# Recognition of an ABM domain-containing protein by a nanobody

The target was an ABM domain-containing protein from Geodermatophilus sabuli. All structures and effects described here were computed rather than measured experimentally.

Target sequence: MIIVAGTLTVAPEDREAYLDGCRAVVEQARAAPGCLEFAIGPDLVEDGRITVLERWRGRAELEAFRGSGPDDAQTAVLLAADVTEYDVVRAHDGPPLALPPSIGSPAASALLGKGVRDLRDVAALTERELLSWHGVGPKAVTRLREALAEAGLTFAG

Starting nanobody: QVQLQESGGGLVQAGGSLRLSCAASEHIDGIFADGWFRQAPGKEREFVAAIVWKSGNTYYADSVKGRFTISRDNAKRTQYLQMSSLKPEDTAVYYCAAIRPFPITRSPGGYNYWGQGTQVTVSS

Computed backbone of the complex, before any changes:
């Protein structure tokens, strides 16, 4: 999933006309394959500020809609633009599911070094993969299996 | 098909003046501003000036501020660039544009419109 988010700034007197000119692209984006959200709106507090939020299923869908992206003419008529693409590494509902302390420091360090910080990250791995990691032994894997089960999760595969 | 046509380019001595015009062949919906851009040989295209359709607010590149003036005649669907105190470094192909507000993809409502360009040459 890709998130595109940020702000644009125009002269305060131009914001309404700018947003009205965006109507067609918002309608077309929302109809495009893989668009999960496409929103452009006025900031509640700052008169010339415009908020942009897009969510796309994947980069292929974003690029199919976006094409070459903005040109120099479109950026030249803005006072400012601060819009960034974010590659979503994880999206988890609800509060964090912490790794159990009982796996020990060597296993915890190995998991963190691989970007595994949550039991839902662990559930995306096989037991074989985990055992291949330096510092992750059979006891650590057993404790992870128990913690996954308590959370209603299992290892991949 | 909507077309933008530049006119008024040519050869002028340093310190001289030119007025560029850009006419649209028909009305275009969803345009935020008109603009002028220029490209000198071996350089990237650069912004020169813009005028917002609704407000008449104008924007200029620092290199032309105080020397160039952009204007628009809505009834004629024509924009103008009055260039004064011209310098050899102003030598370029000048392009007019009708500018849509948002960064646009292949969406039918999203393309900007560009003219074919007019040569301006400023001799020393």
């Amino acid at each position: 999933m890709i998130i595109v988010a940020g702000t644009l700034t125009v002269a305060p007197e131009d914001r309404e006309a700018y947003l009205d000119g965006c109507r067609a692209v918002v309608e077309q984006a929302r109809a495009a394959p893989g668009c999960l959200e496409f929103a452009i709106g006025p900031d509640l507090v700052e008169d010339g500020r415009i908020t942009v939020l897009e969510r796309w299923r994947g980069r292929a869908e974003l690029e199919a809609f976006r094409g070459s992206g903005p040109d120099d003419a479109q950026t030249a008529v803005l006072l400012a633009a601060d819009v960034t693409e974010y590659d979503v590494v994880r999206a988890h509902d609800g509060p964090p599911l912490a790794l159990p302390p009982s796996i020990g420091s060597p296993a915890a360090s190995a998991l963190l070094g691989k970007g595994v910080r949550d039991l839902r990250d662990v559930a995306a791995l096989t037991e074989r993969e985990l055992l291949s990691w330096h510092g992750v032994g059979p006891k650590a894997v057993t404790r992870l299996r128990e913690a996954l089960a308590e959370a209603g999760l299992t290892f991949a595969g | 098909q909507v077309q933008l046509q530049e006119s008024g380019g040519g050869l002028v001595q340093a310190g001289g003046s030119l007025r560029l015009s850009c006419a649209a062949s028909e009305h275009i919906d969803g345009i935020f501003a008109d603009g002028w851009f220029r490209q000198a040989p071996g350089k990237e295209r650069e912004f020169v000036a813009a005028i917002v359709w609704k407000s008449g607010n104008t924007y200029y590149a620092d290199s032309v501020k105080g020397r160039f003036t952009i204007s628009r005649d809505n009834a004629k669907r024509t924009q103008y660039l009055q260039m004064s105190s011209l310098k050899p470094e102003d030598t370029a192909v000048y392009y007019c544009a009708a500018i849509r507000p948002f960064p646009i993809t292949r969406s039918p409502g999203g393309y900007n419109y560009w003219g074919q360009g007019t040569q301006v040459t400023v001799s020393s």

The nanobody initially reached into the target with CDR3, placing Phe102 among the target's Leu8, Cys22, Val25, Phe38, Ile40 and Val52. CDR1 and CDR2 lay near the target's Asp14, while framework Arg45 formed a salt bridge with the target's Asp72.

Numbering is sequential along each chain. Throughout, mutated residues belong to the nanobody and their contact partners to the target.

## Design 1

Phe102Trp, Ile104Pro, Thr105Ser and Gly110Asn altered CDR3. Phe102 had occupied the hydrophobic pocket, Thr105 had hydrogen-bonded to the Phe65 backbone, and the other two had made only glancing contacts.

Predicted binding was improved, making this the running best. Trp102 packed against Leu8, Val52, Pro70 and Val83, with a backbone hydrogen bond to Tyr18. Pro104 met Gly69, Pro70 and Gln74, and Asn110 bonded to Gln28, although Ser105 lost threonine's bond. A larger ring and a stiffer loop may both have helped.

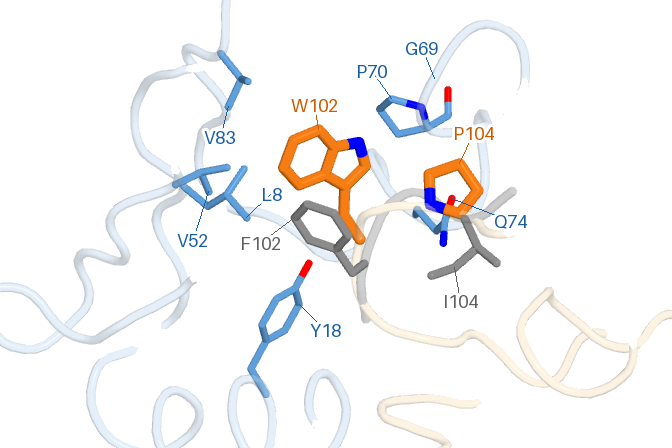
Phe102Trp and Ile104Pro near Leu8, Tyr18 and Pro70, with old side chains gray, new ones orange and target residues blue. In every panel, a dashed line is a polar contact in that particular model; a bond that most other predictions lack is treated as absent in the text.

## Design 2

Phe32Ile, Ser55Asp, Pro104Leu and Arg106Lys spanned all three CDRs. Phe32 had contacted Asp14, Tyr18 and Val77, and Pro104 the loop around Pro70. Ser55 had hydrogen-bonded to Asp14, and Arg106 to Phe65 through their backbones.

Predicted affinity decreased sharply, and no reliable binding mode emerged. Placing an aspartate beside Asp14 may have introduced repulsion.

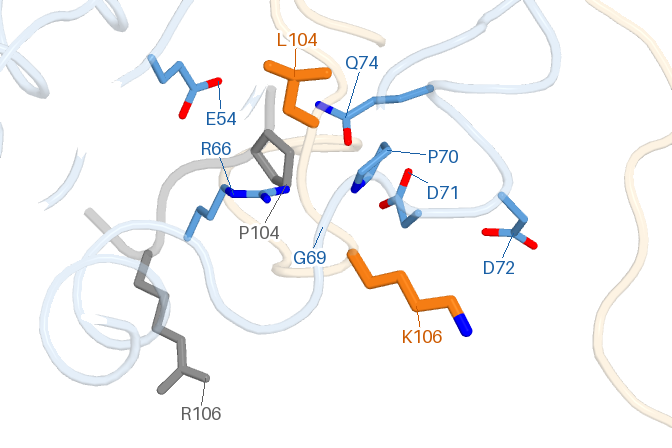
Arg106Lys and Pro104Leu overlaid on the earlier pose, near Arg66, Pro70 and Gln74.

## Design 3

Tyr59Val accompanied Arg100Trp, Pro101Thr and Pro103Tyr. Tyr59 had grazed Asp14, and the Arg100 backbone had bonded to Gln74. Pro101 had rested on Tyr18, Gly21 and Cys22, and Pro103 on Val25 and Phe38.

The predicted effect was strongly negative, leaving the nanobody's position uncertain. Losing two prolines while adding two aromatics plausibly distorted the loop.

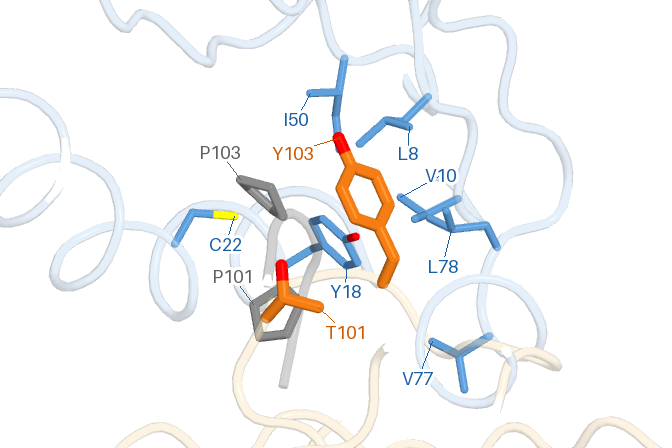
Pro103Tyr and Pro101Thr superimposed on the earlier pose, near Leu8, Tyr18 and Cys22.

## Design 4

The mutations were Ala33Phe, Ile99Leu and Arg106Gln. Ala33 had brushed Val77, Ile99 had packed against Ala73, Gln74 and Val77, and Arg106 had lain along Phe65, Arg66 and Gly67.

Predicted binding was reduced. Phe33 reached Gln74, Ala76 and Val77, but Leu99 kept only Ala73, and Gln106 bonded to Gln74 instead of Phe65. The nanobody moved, perhaps to accommodate the new ring, and its Arg45 salt bridge broke.

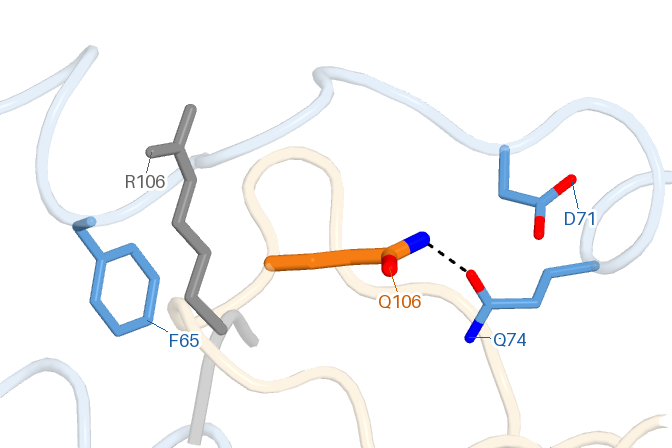
Arg106Gln near Phe65, Asp71 and Gln74, with the old nanobody overlaid on the new pose.

## Design 5

Ile99Val, Trp102Leu, Ser107Leu and Asn112Ser were combined. Ile99 had adjoined Ala73, Gln74 and Val77, Trp102 had reached Leu8, Val52, Pro70 and Val83, Ser107 had skimmed Gln28, and Asn112 had bonded to Asp71.

A large decrease in predicted affinity followed. Val99 and Ser112 retained their partners in a shifted pose, and Leu107 added little. Leu102 lost all four of tryptophan's packing partners, suggesting that it was too small.

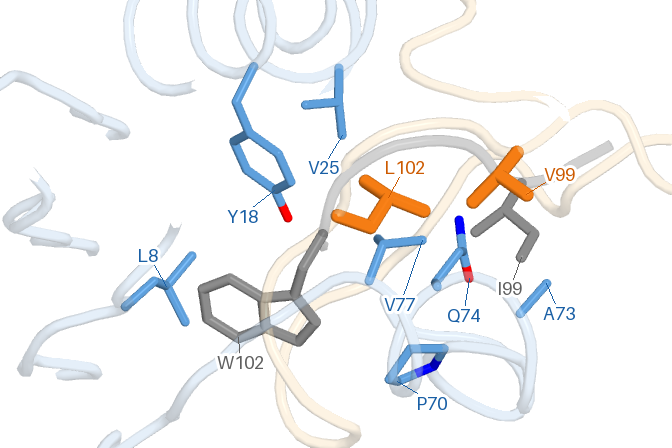
Trp102Leu and Ile99Val near Leu8, Tyr18, Gln74 and Val77.

## Design 6

Phe32Leu was joined by Pro101Lys, Pro103Gln and Arg106His. Phe32 and Pro101 had both touched Tyr18, Pro103 had covered Val25 and Phe38, and Arg106 had bonded to Phe65.

Predicted binding was greatly reduced, with no dependable placement. Lysine and glutamine probably suited the largely nonpolar surface poorly.

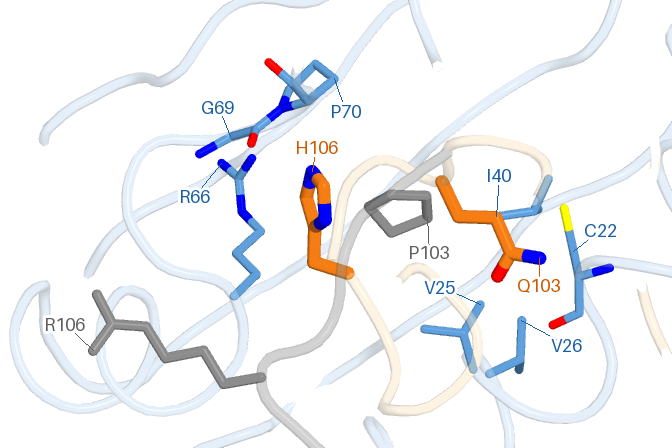
Arg106His and Pro103Gln laid over the earlier pose, near Val25, Ile40 and Arg66.

## Design 7

Ile99Val, Pro101Asp and Arg106Lys changed residues that had packed against Ala73, Tyr18 and Phe65, respectively.

Predicted affinity decreased steeply, and the complex could not be modelled with confidence. Two mutations were conservative, so suspicion fell on Asp101, whose charge would be costly to bury, although it was not tested alone.

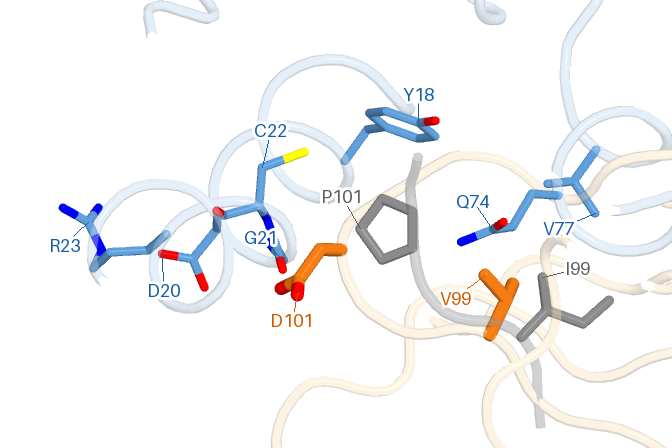
Pro101Asp and Ile99Val overlaid on the earlier pose, near Tyr18, Cys22 and Val77.

## Design 8

This design carried Arg100Leu, Pro101Trp, Trp102Ile and Ser105Ile. The Arg100 and Pro101 backbones had bonded to Gln74, Trp102 had packed against Leu8 and Val52, and Ser105 had lightly touched Phe65.

The predicted effect was markedly negative, and no convincing arrangement was found. All four replacements were hydrophobic, suggesting that shape mattered as well as nonpolar character.

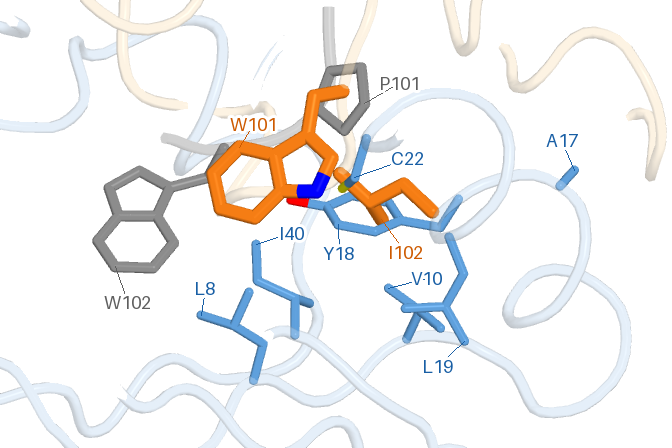
Pro101Trp and Trp102Ile superimposed on the earlier pose, near Leu8, Tyr18 and Cys22.

## Design 9

Ile99Tyr, Arg106Leu, Ser107Met and Asn112Glu were introduced. Ile99 had packed against Ala73, Gln74 and Val77, Ser107 had grazed Gln28, and Arg106 and Asn112 had bonded to Phe65 and Asp71, respectively.

Predicted binding was much reduced. In an altered pose, Tyr99 met Thr75 and Val77, while Leu106 and Met107 scarcely reached the target. Glu112 had no lasting contact, possibly because Asp71 repelled it.

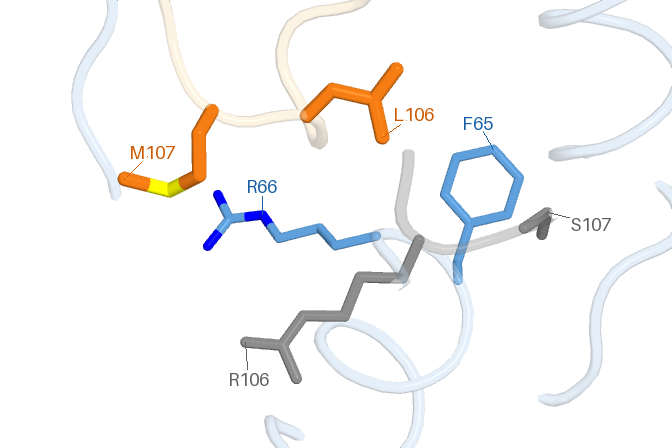
Arg106Leu and Ser107Met near Phe65 and Arg66, with the old nanobody laid over the new pose.

## Design 10

Phe32Leu, Ala50Gln and Asn112Arg came together. Phe32 had packed against Asp14, Tyr18 and Val77, Ala50 had brushed Val77, and Asn112 had bonded to Asp71.

Predicted affinity decreased greatly, even though arginine might have paired with Asp71. Without a trustworthy pose, the cause remained unresolved.

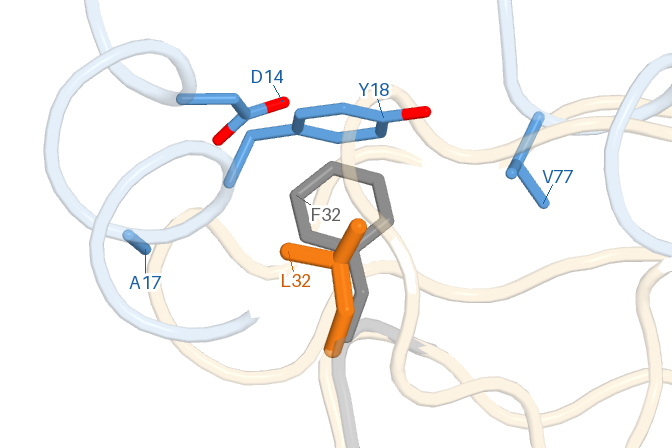
Phe32Leu overlaid on the earlier pose, near Asp14, Ala17, Tyr18 and Val77.

## Design 11

Ile31Ser, Arg100Gly and Pro103Val were combined. Ile31 had lacked a stable partner, Arg100 had bonded to Gln74 through its backbone, and Pro103 had covered Val25 and Phe38.

The predicted effect was positive, and this became the running best. Ser31 grazed Gly21, Gly100 kept the backbone bond, and Val103 packed against Val25 and Ile40. The pose shifted: the nanobody's Phe47 gained Asp72 and Ala73, while its Arg45 salt bridge disappeared. Added flexibility may have let CDR3 settle more favorably.

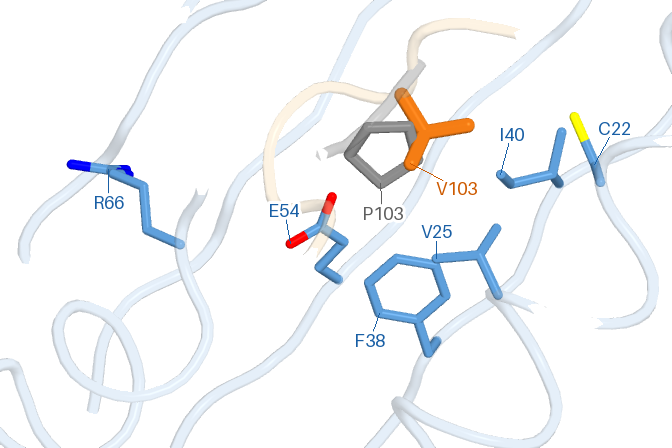
Pro103Val near Val25, Phe38 and Ile40.

## Design 12

Trp102Phe, Val103Pro and Ser105Thr restored starting residues, alongside Pro104Gly. In the running best, Trp102 had contacted Leu8, Pro70 and Leu78 and bonded to the Ser68 backbone. Val103 had met Val25 and Ile40, Pro104 had met Val52 and Val83, and Ser105 had bonded to Glu54.

Predicted binding was severely reduced. The pose changed, with Phe102 returning toward Phe38 and Ile40 and Pro103 moving to Gln74 and Leu78. Gly104 and Thr105 held no steady contacts. The four replaced residues appeared to work as a unit.

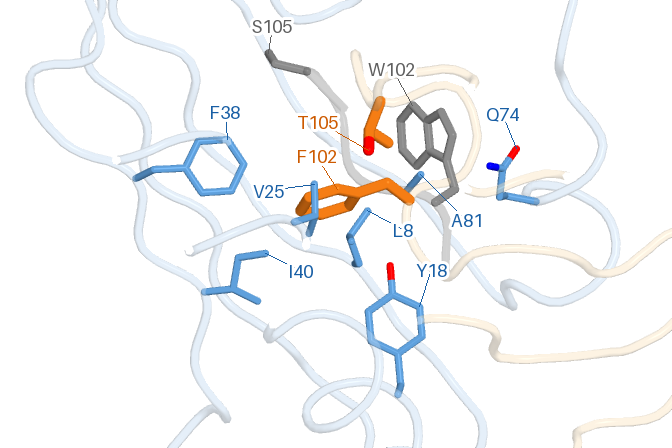
Trp102Phe and Ser105Thr near Leu8, Val25, Phe38 and Ile40.

## Design 13

The mutations were Phe32Tyr, Lys54Arg, Tyr59Thr and Ser107Gln. Phe32 had packed against Ala17, Tyr18 and Val77, and Lys54 had formed salt bridges with Glu16 and Asp20. Tyr59 had bonded to Asp14 and covered Ala76 and Val77, while Ser107 had shared a backbone bond with Phe65.

Predicted affinity decreased substantially, and no well-defined complex resulted. Threonine was probably too short to perform both of Tyr59's roles.

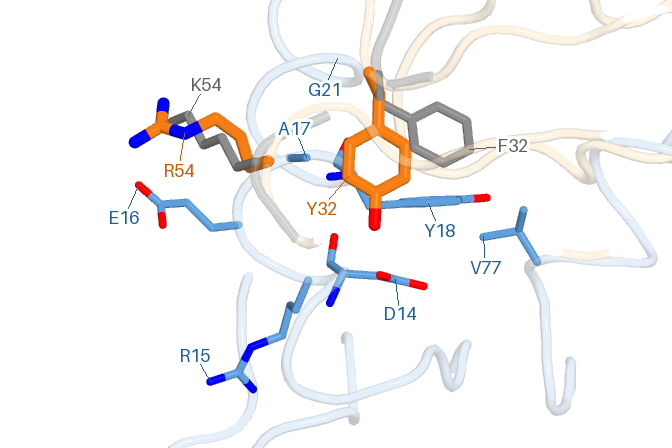
Phe32Tyr and Lys54Arg superimposed on the earlier pose, near Glu16, Ala17 and Tyr18.

## Design 14

Arg106Ser, Pro108Gly, Asn110Gly and Tyr111Glu altered the later part of CDR3. Arg106 had touched Val25 and shared a backbone bond with Gly67, which Pro108 also contacted. Asn110 had skimmed Gln28, and Tyr111 had bonded to the Ser68 backbone and packed against Gln74.

Predicted binding was improved, and the design became the running best. Ser106 kept the Gly67 bond and packed against Phe65, but the glycines made only faint contacts and Glu111 no steady ones. The contacts did not explain the gain, though smaller residues may have relieved strain.

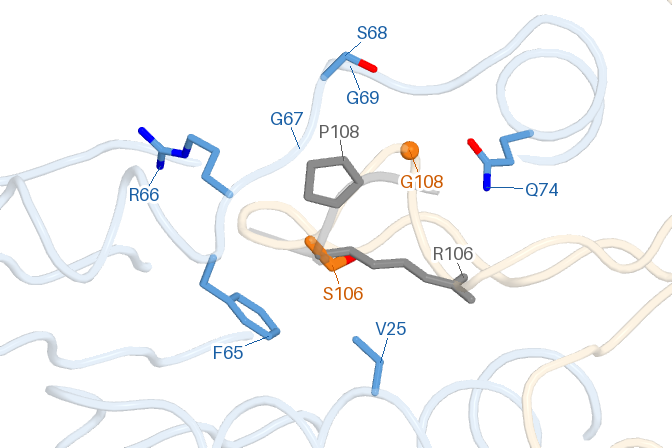
Arg106Ser and Pro108Gly near Val25, Phe65 and Gly67.

## Design 15

Lys54Ile, Gly100Val, Gly110Pro and Asn112Ser were made together. Lys54 had paired with Glu16 and Asp20, the Gly100 backbone had bonded to Gln74, Gly110 had grazed Gln74, and Asn112 had bonded to Asp71.

The predicted effect was heavily negative. Val100 and Ser112 preserved their bonds, and Pro110 reached Val25. Ile54, however, could form no salt bridges, which likely contributed, as may the loss of the nanobody's Phe47 contacts with Asp72 and Ala73.

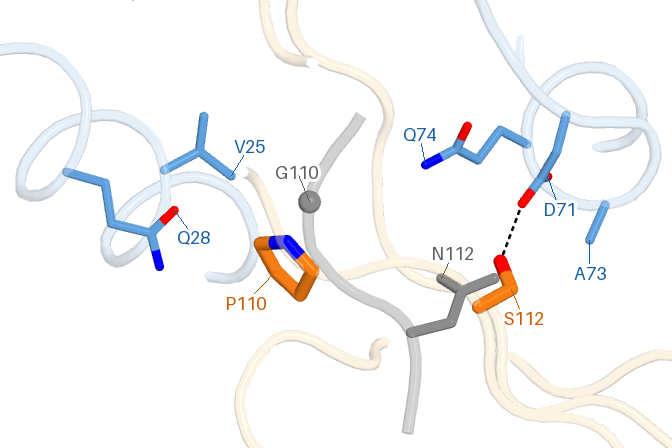
Asn112Ser and Gly110Pro near Val25, Asp71 and Gln74.

## The resulting interface

Design 14, which built on designs 1 and 11, was the best overall. Its predicted binding was greatly improved over the start, and its interface was modelled with confidence.

Final nanobody: QVQLQESGGGLVQAGGSLRLSCAASEHIDGSFADGWFRQAPGKEREFVAAIVWKSGNTYYADSVKGRFTISRDNAKRTQYLQMSSLKPEDTAVYYCAAIGPWVPSSSGGGENYWGQGTQVTVSS

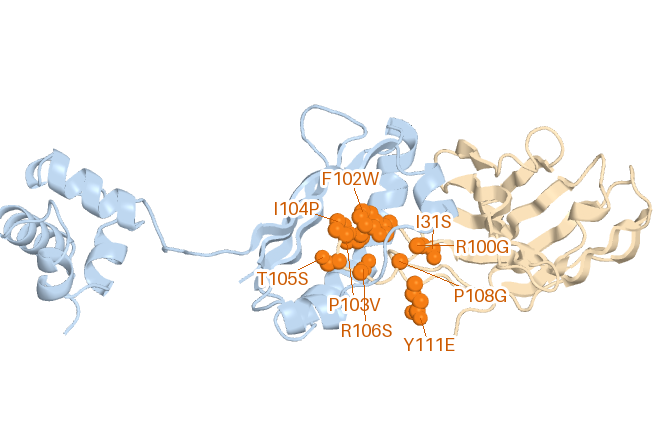
The final complex, with the target pale blue, the nanobody pale orange and side chains that differ from the start shown as orange spheres.

Because mutations always came in groups, individual preferences remained inferences. The predictions favored a closely fitted hydrophobic CDR3: Pro101 against Tyr18, Gly21 and Cys22, a large Trp102 against Leu8, Pro70 and Leu78, Val103 against Val25, Phe38 and Ile40, and Pro104 against Val52 and Val83. Small flanking residues supplied hydrogen bonds, from Gly100 to Gln74, Ser105 to Glu54 and Ser106 to Gly67.

Around this core, the nanobody's Phe32, Phe47, Tyr59 and Ile99 covered the target helix containing Ala73, Ala76 and Val77. Acidic target residues were matched by a positive charge or hydrogen-bond donors: Lys54 for Glu16 and Asp20, Ser55, Asn57 and Tyr59 for Asp14, and Asn112 for Asp71.

The predictions disfavored designs that replaced Phe32 or Pro101, shrank Trp102, removed the charge of Lys54, or placed acidic side chains beside the target's Asp14 or Asp71.